Client: The target is a bacterial ASCH domain-containing protein: MGQWLLVRQKSTGKAEPEKIYKGVGAMKAITIREPWASMIADGKKMIEVRTWKTRHRGKLLLCAGKRKPGPLAGLAFAVADLADVRPLRPTDRNKTGGIFIPGAYAWVLSNIKKIQPFPARGWPGIFDHPIN

The starting design is a 94-residue minibinder: MKIEKVVKLLKNEDHEKVFQMLKDRDILLEAIRELGKKGNYSDIAFIVSEFYESADDDEFMLELVKEAYEILKGTDKPALLAAIEYMLKELESQ

Folding the sequences together gives this model.
């Protein structure tokens, strides 16, 4: 998809912040702390590791948590497709940023597209986040 | 708070409502203790780790992660314990 984000990156480049209305469009989002968020943005990580699985598939707004310092902290920074959620395999380590926890789940992210970062509200679990 | 409502919402993946119900720190701690008594260990790990990803209060987070560790360390849930230990190690190394 991504057309939502492309519309916001108009050729003039400067959207007026107070003209962006919350709740007009929303996307499922998840929070990932630094340094893992930056690894995803840098193409070094495309499998997220969680102890839980979800029925959600498709678009997922990626937000970096505020607590850990880093260049993306507190920002929504990318949109990806959550393509699959499956048992984590030891061979996934070169795609997780080195993380392996036996019995955890691999959240396979595809079509990761960086966006112009914007402030993320930061919420646990999968949540709805306005696309501004 | 009715912990059964939290468990039902988690099964339905209504995380927005779960975490809205658990905004208060004392209620959150009570919830993970009640879940521990019921044996809902994966729900504890979910709640604690998702707050860990999103929260901005290190002092409370350490308290929460320690509570989860104490509940989980005696269980046969190595993946959940490993995740909690990772968080504890990160918090204690700061």

How does it sit?

Consultant: The structures are computed rather than measured, so every effect on binding is a prediction. The binder's fourth helix lies across the target, with Glu50 and Glu53 pairing with target Arg50 and Arg33. Binder His15, Phe19 and Phe46 cover target Trp52 and the loop from Trp123 to Ile126. The best design so far is the parent of each mutant.

Client: How does predicted affinity change with E13W/Y52D?

Consultant: It falls sharply. Binder Glu13 gives up hydrogen bonds and a salt bridge at target Thr54 and Arg55, and the tryptophan leans on target Trp52 instead. Binder Asp52 forms salt bridges with target Arg33 and Arg67, but loses the tyrosine's packing against them. Either mutation could be responsible.

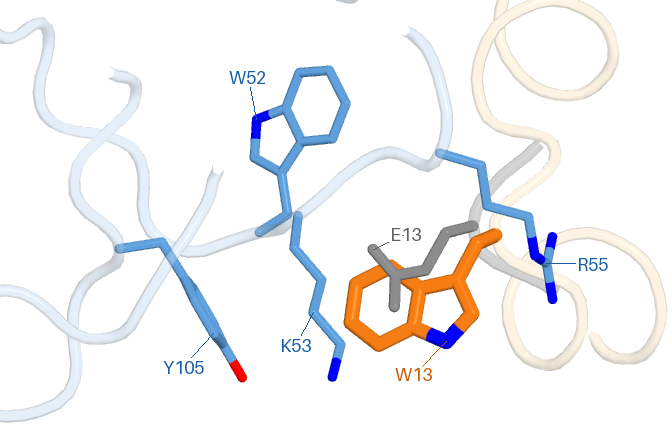
E13W near target Trp52, Lys53 and Arg55, with the old side chain gray and overlaid on the new pose, the new one orange and the target blue. Each close-up shows one of several predicted models, with close polar atoms joined by dashes; a bond that most other predictions lack is treated as absent in the text.

Client: Is Q20N/E50Q predicted to bind more strongly?

Consultant: No, it appears much weaker. Binder Asn20 settles against target Trp123, but neutral Gln50 loses the salt bridge to target Arg50 and the hydrogen bond to target Trp52, probably the greater cost.

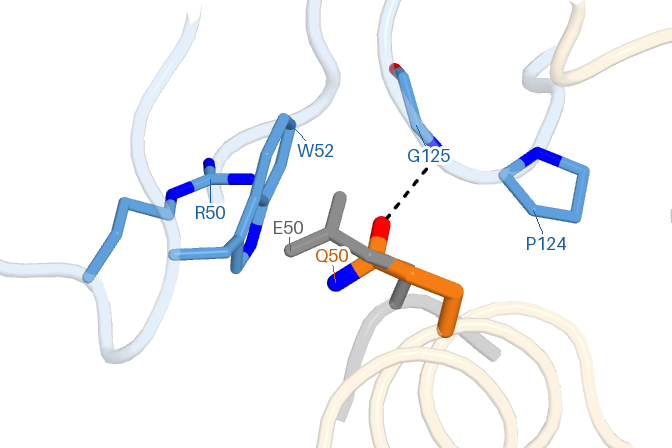
E50Q with target Arg50, Trp52, Pro124 and Gly125.

Client: Is binding lost with E16A/A79N?

Consultant: No, predicted binding improves, and this becomes the parent. Binder Ala16 drops the salt bridge to target Arg121, while the longer Asn79 reaches target Pro102 as well as Gly103. That extra contact may help, though neither mutation appears alone.

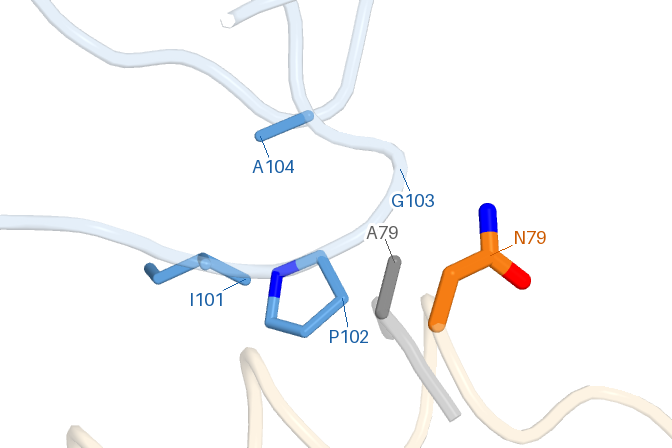
A79N beside target Ile101, Pro102 and Gly103.

Client: Were the binder to carry E53D/Y86D, how would it fare?

Consultant: Likely far worse than the parent. Binder Asp53 still pairs with target Arg33, but seems too short to hydrogen-bond to its backbone or lie against target Arg50. Binder position 86 also loses its light contact with target Arg33, Trp36 and Ile99.

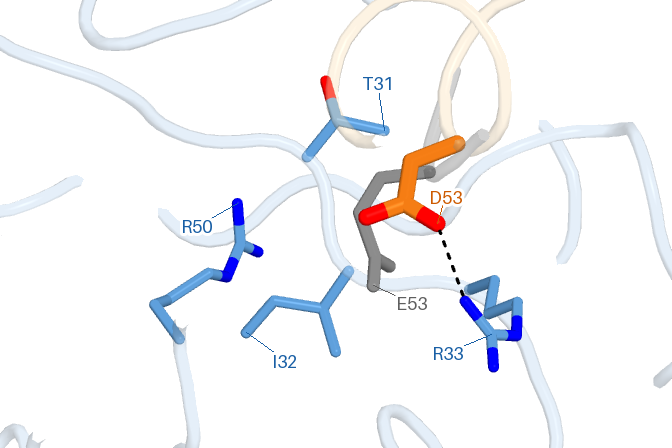
E53D with target Thr31, Ile32, Arg33 and Arg50.

Client: Would M61L/Q94E be preferred over the parent?

Consultant: Yes, it is predicted to bind better and becomes the new parent. Binder Leu61 rests against target Arg67, which methionine only grazed. At the binder's C-terminus, Glu94 turns faint contacts into salt bridges with target Arg67 and Lys68, plausibly suiting this basic loop. Binder Asp56 also picks up target Arg121.

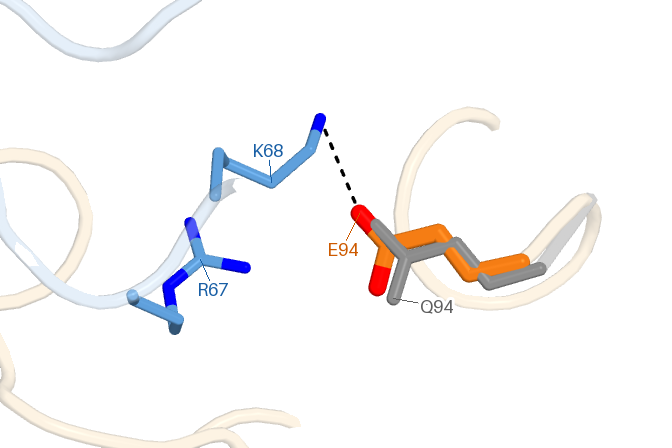
Q94E with target Arg67 and Lys68.

Client: What does F19W/D56Y do to predicted affinity?

Consultant: It drops steeply. Binder Trp19 stays against target Pro124 and adds a hydrogen bond to its backbone, but Tyr56 loses the bridge to target Arg121. Binder Glu13 and Glu53 also lose polar contacts, so the added bulk may unsettle the fit.

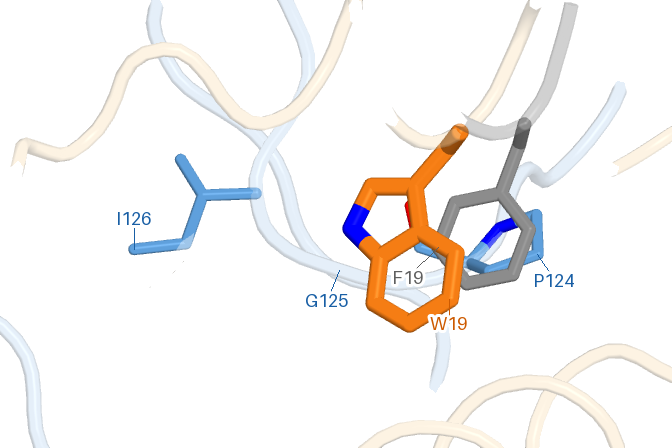
F19W beside target Pro124, Gly125 and Ile126.

Client: Is E13N/N79P expected to bind more strongly?

Consultant: No, it appears weaker. Binder Pro79 keeps the contacts with target Pro102 and Gly103, whereas the short, neutral Asn13 lets go of target Thr54 and Arg55. That loss is the likelier cause.

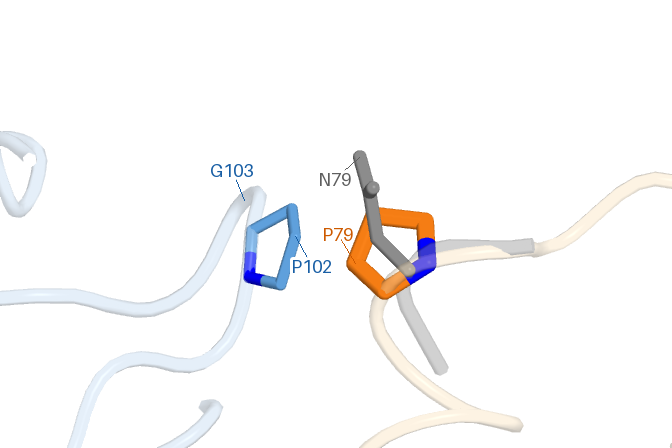
N79P against target Pro102 and Gly103.

Client: Does E50F/A82G cost binding?

Consultant: Yes, predicted binding declines heavily. Binder Phe50 still meets target Pro124 and Gly125, but its ring cannot supply glutamate's salt bridge or hydrogen bonds. Binder Gly82 removes little contact, though glycine can destabilize a helix.

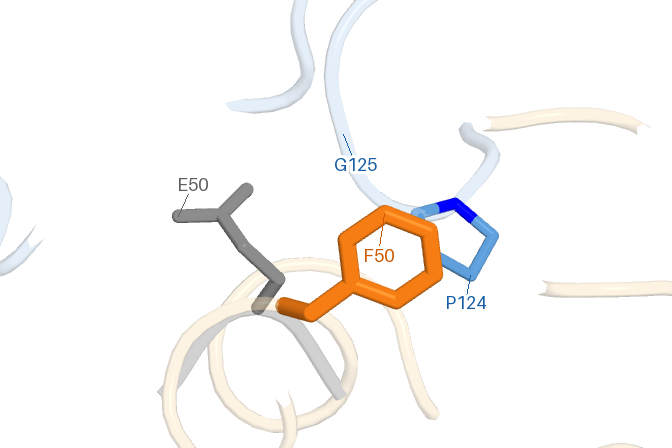
E50F near target Pro124 and Gly125, with the old binder overlaid on the new pose.

Client: How would a binder with F46T/E94Q compare?

Consultant: Likely much worse than the parent. Binder Thr46 hydrogen-bonds to target Thr51 but no longer covers Gly125, and Gln94 gives up the bridges to target Arg67 and Lys68. The binder shifts, pulling its Glu13 off target Thr54.

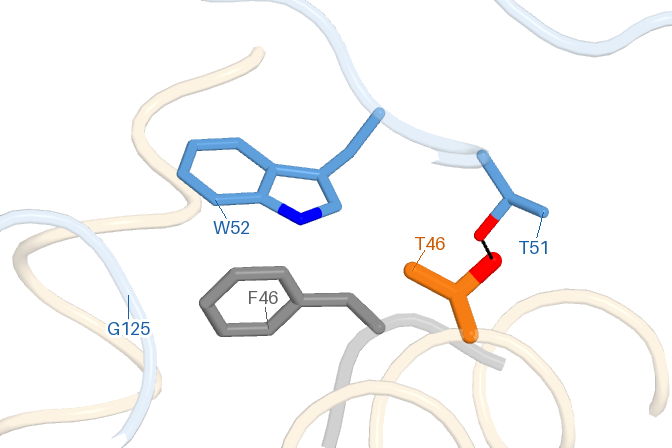
F46T with target Thr51, Trp52 and Gly125.

Client: Would E50Y/E53W be favored over the parent?

Consultant: No, the parent is predicted to bind far better. The binder's new rings touch target Trp52, Gly125 and Arg50, but the glutamates' salt bridges and hydrogen bonds are gone. Packing alone seems a poor substitute beside these arginines.

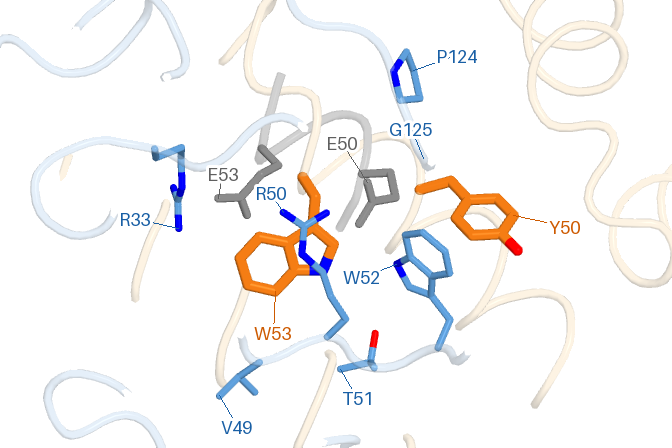
E50Y/E53W with target Arg33, Arg50, Trp52 and Gly125.

Client: Where does predicted affinity go with F46S/E53N?

Consultant: It falls a long way. Binder Ser46 trades packing against target Trp52 and Gly125 for a hydrogen bond to Thr51. Binder Asn53 hydrogen-bonds to target Arg33 but has no charge to pair with it. The binder shifts, as it does with Thr46, suggesting that Phe46 helps seat it.

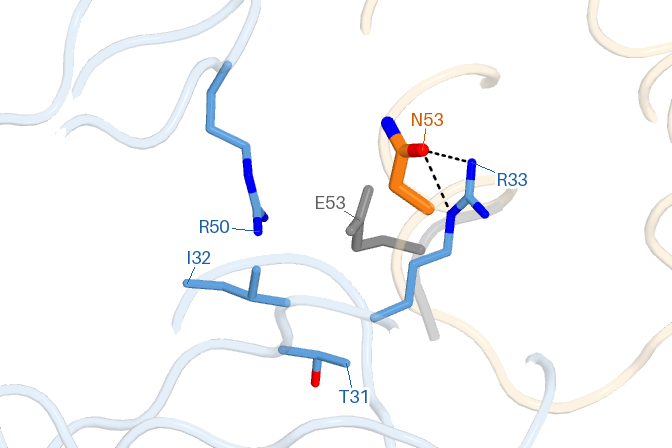
E53N with target Thr31, Ile32, Arg33 and Arg50.

Client: Is E50D/A82K predicted to bind more tightly?

Consultant: No, it appears far weaker, and the contacts don't readily explain why. Binder Asp50 keeps glutamate's interactions, and Lys82 reaches target Pro102, although binder Asp56 loses target Arg121. The shorter acid may strain the fit, or lysine may be unwelcome near such a basic surface.

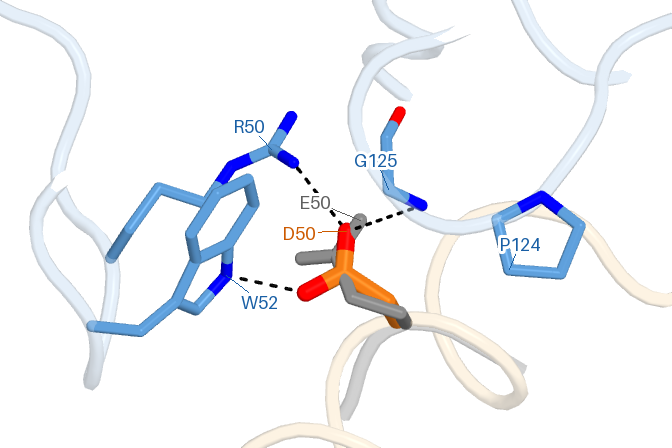
E50D with target Arg50, Trp52, Pro124 and Gly125.

Client: Is any binding lost with H15F/Y86F?

Consultant: No, it is predicted to be about preserved, and the parent stays. Binder Phe15 still lies against target Trp52 and Gly125, replacing a hydrogen bond to the Ile126 backbone with packing. Binder Phe86 leaves target Ile101 and just brushes Arg33 and Trp36. The changes may be minor or may cancel.

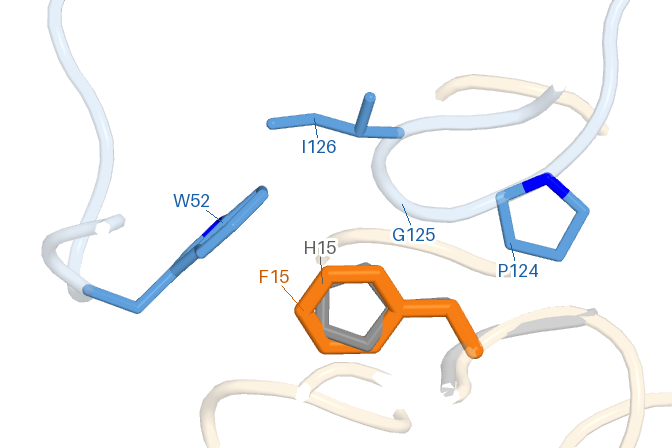
H15F beside target Trp52, Gly125 and Ile126.

Client: Were it to carry H15W/D56K, how would it do?

Consultant: Likely far worse than the parent. Binder Trp15 touches the same residues as Phe15 does, while Lys56 puts a positive charge near target Arg121, where there was a salt bridge. Repulsion is a plausible cause, though tryptophan's bulk could contribute.

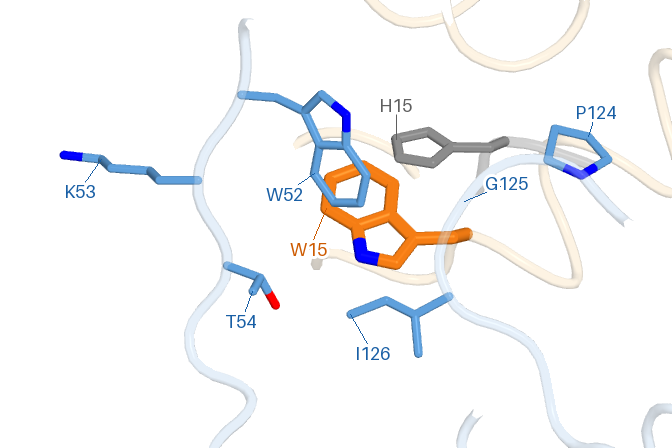
H15W with target Trp52, Gly125 and Ile126.

Client: Would D56N/Y86W be preferred to the parent?

Consultant: No, neither is predicted to bind better, so the parent stays. Binder Asn56 loses the bridge to target Arg121, and Trp86 swaps contact with target Ile101 for Trp36 and Ile99. Either that bridge matters little or the new packing offsets its loss.

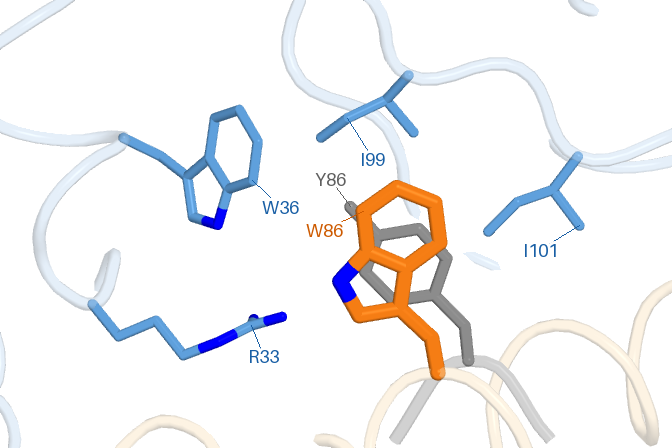
Y86W among target Arg33, Trp36, Ile99 and Ile101.

Client: How does predicted affinity respond to S54N/D57W?

Consultant: It falls. Binder Asn54 keeps serine's contacts and adds hydrogen bonds to target Thr31 and the Trp123 backbone. Binder Trp57, like the aspartate, only skims target Arg67, and Asp56 loses target Arg121. The contacts give no clear explanation, though an exposed tryptophan replacing an acid may be unfavorable.

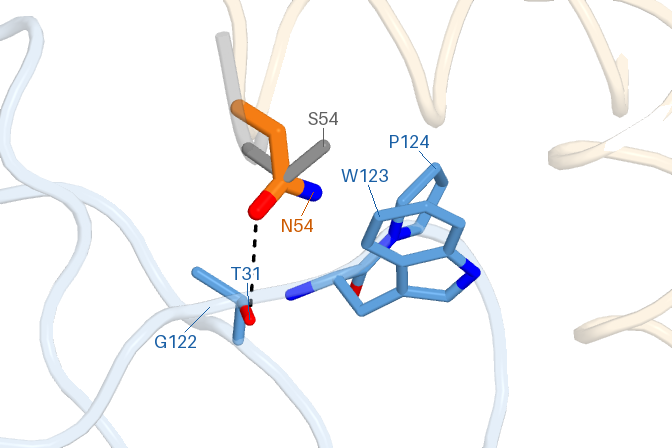
S54N with target Thr31, Trp123 and Pro124.

Client: Which design comes out best?

Consultant: The one carrying E16A/M61L/A79N/Q94E, which has a confidently modelled interface and is predicted to bind better than the start: MKIEKVVKLLKNEDHAKVFQMLKDRDILLEAIRELGKKGNYSDIAFIVSEFYESADDDEFLLELVKEAYEILKGTDKPNLLAAIEYMLKELESE

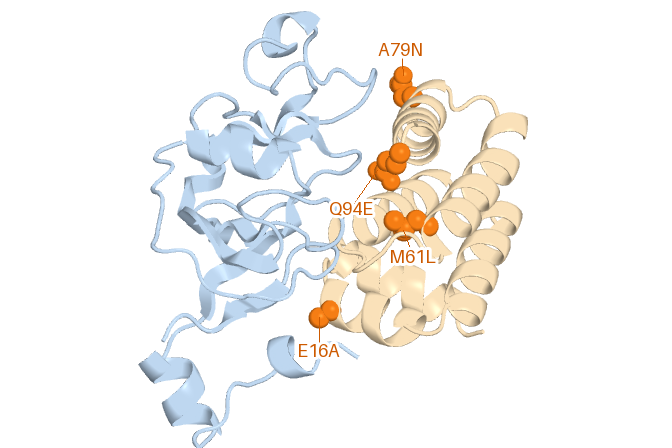
The final complex, with the target pale blue, the binder pale orange and the mutated side chains as orange spheres.

Client: So what does this target want from a binder?

Consultant: The predictions favor well-placed acids facing its basic residues, though the paired mutations leave individual credit uncertain. At the center, binder Glu50 and Glu53 engage target Arg50, Trp52 and Arg33, and every mutant replacing either fares far worse, even with aspartate. At the edges, binder Glu13 holds target Thr54 and Arg55, while Glu94 pairs with target Arg67 and Lys68, with Leu61 alongside Arg67.

They also favor binder Phe46 and a modest ring at 15, histidine or phenylalanine, over target Trp52 and Gly125. Binder Asn79 suits target Pro102 and Gly103, position 86 tolerates different aromatics, and Glu16 seems dispensable. The changes to avoid are removing the central acids, shrinking Phe46 and probably putting positive charge or bulk at binder position 56. An extra hydrogen bond or a larger ring does not by itself mean better predicted binding.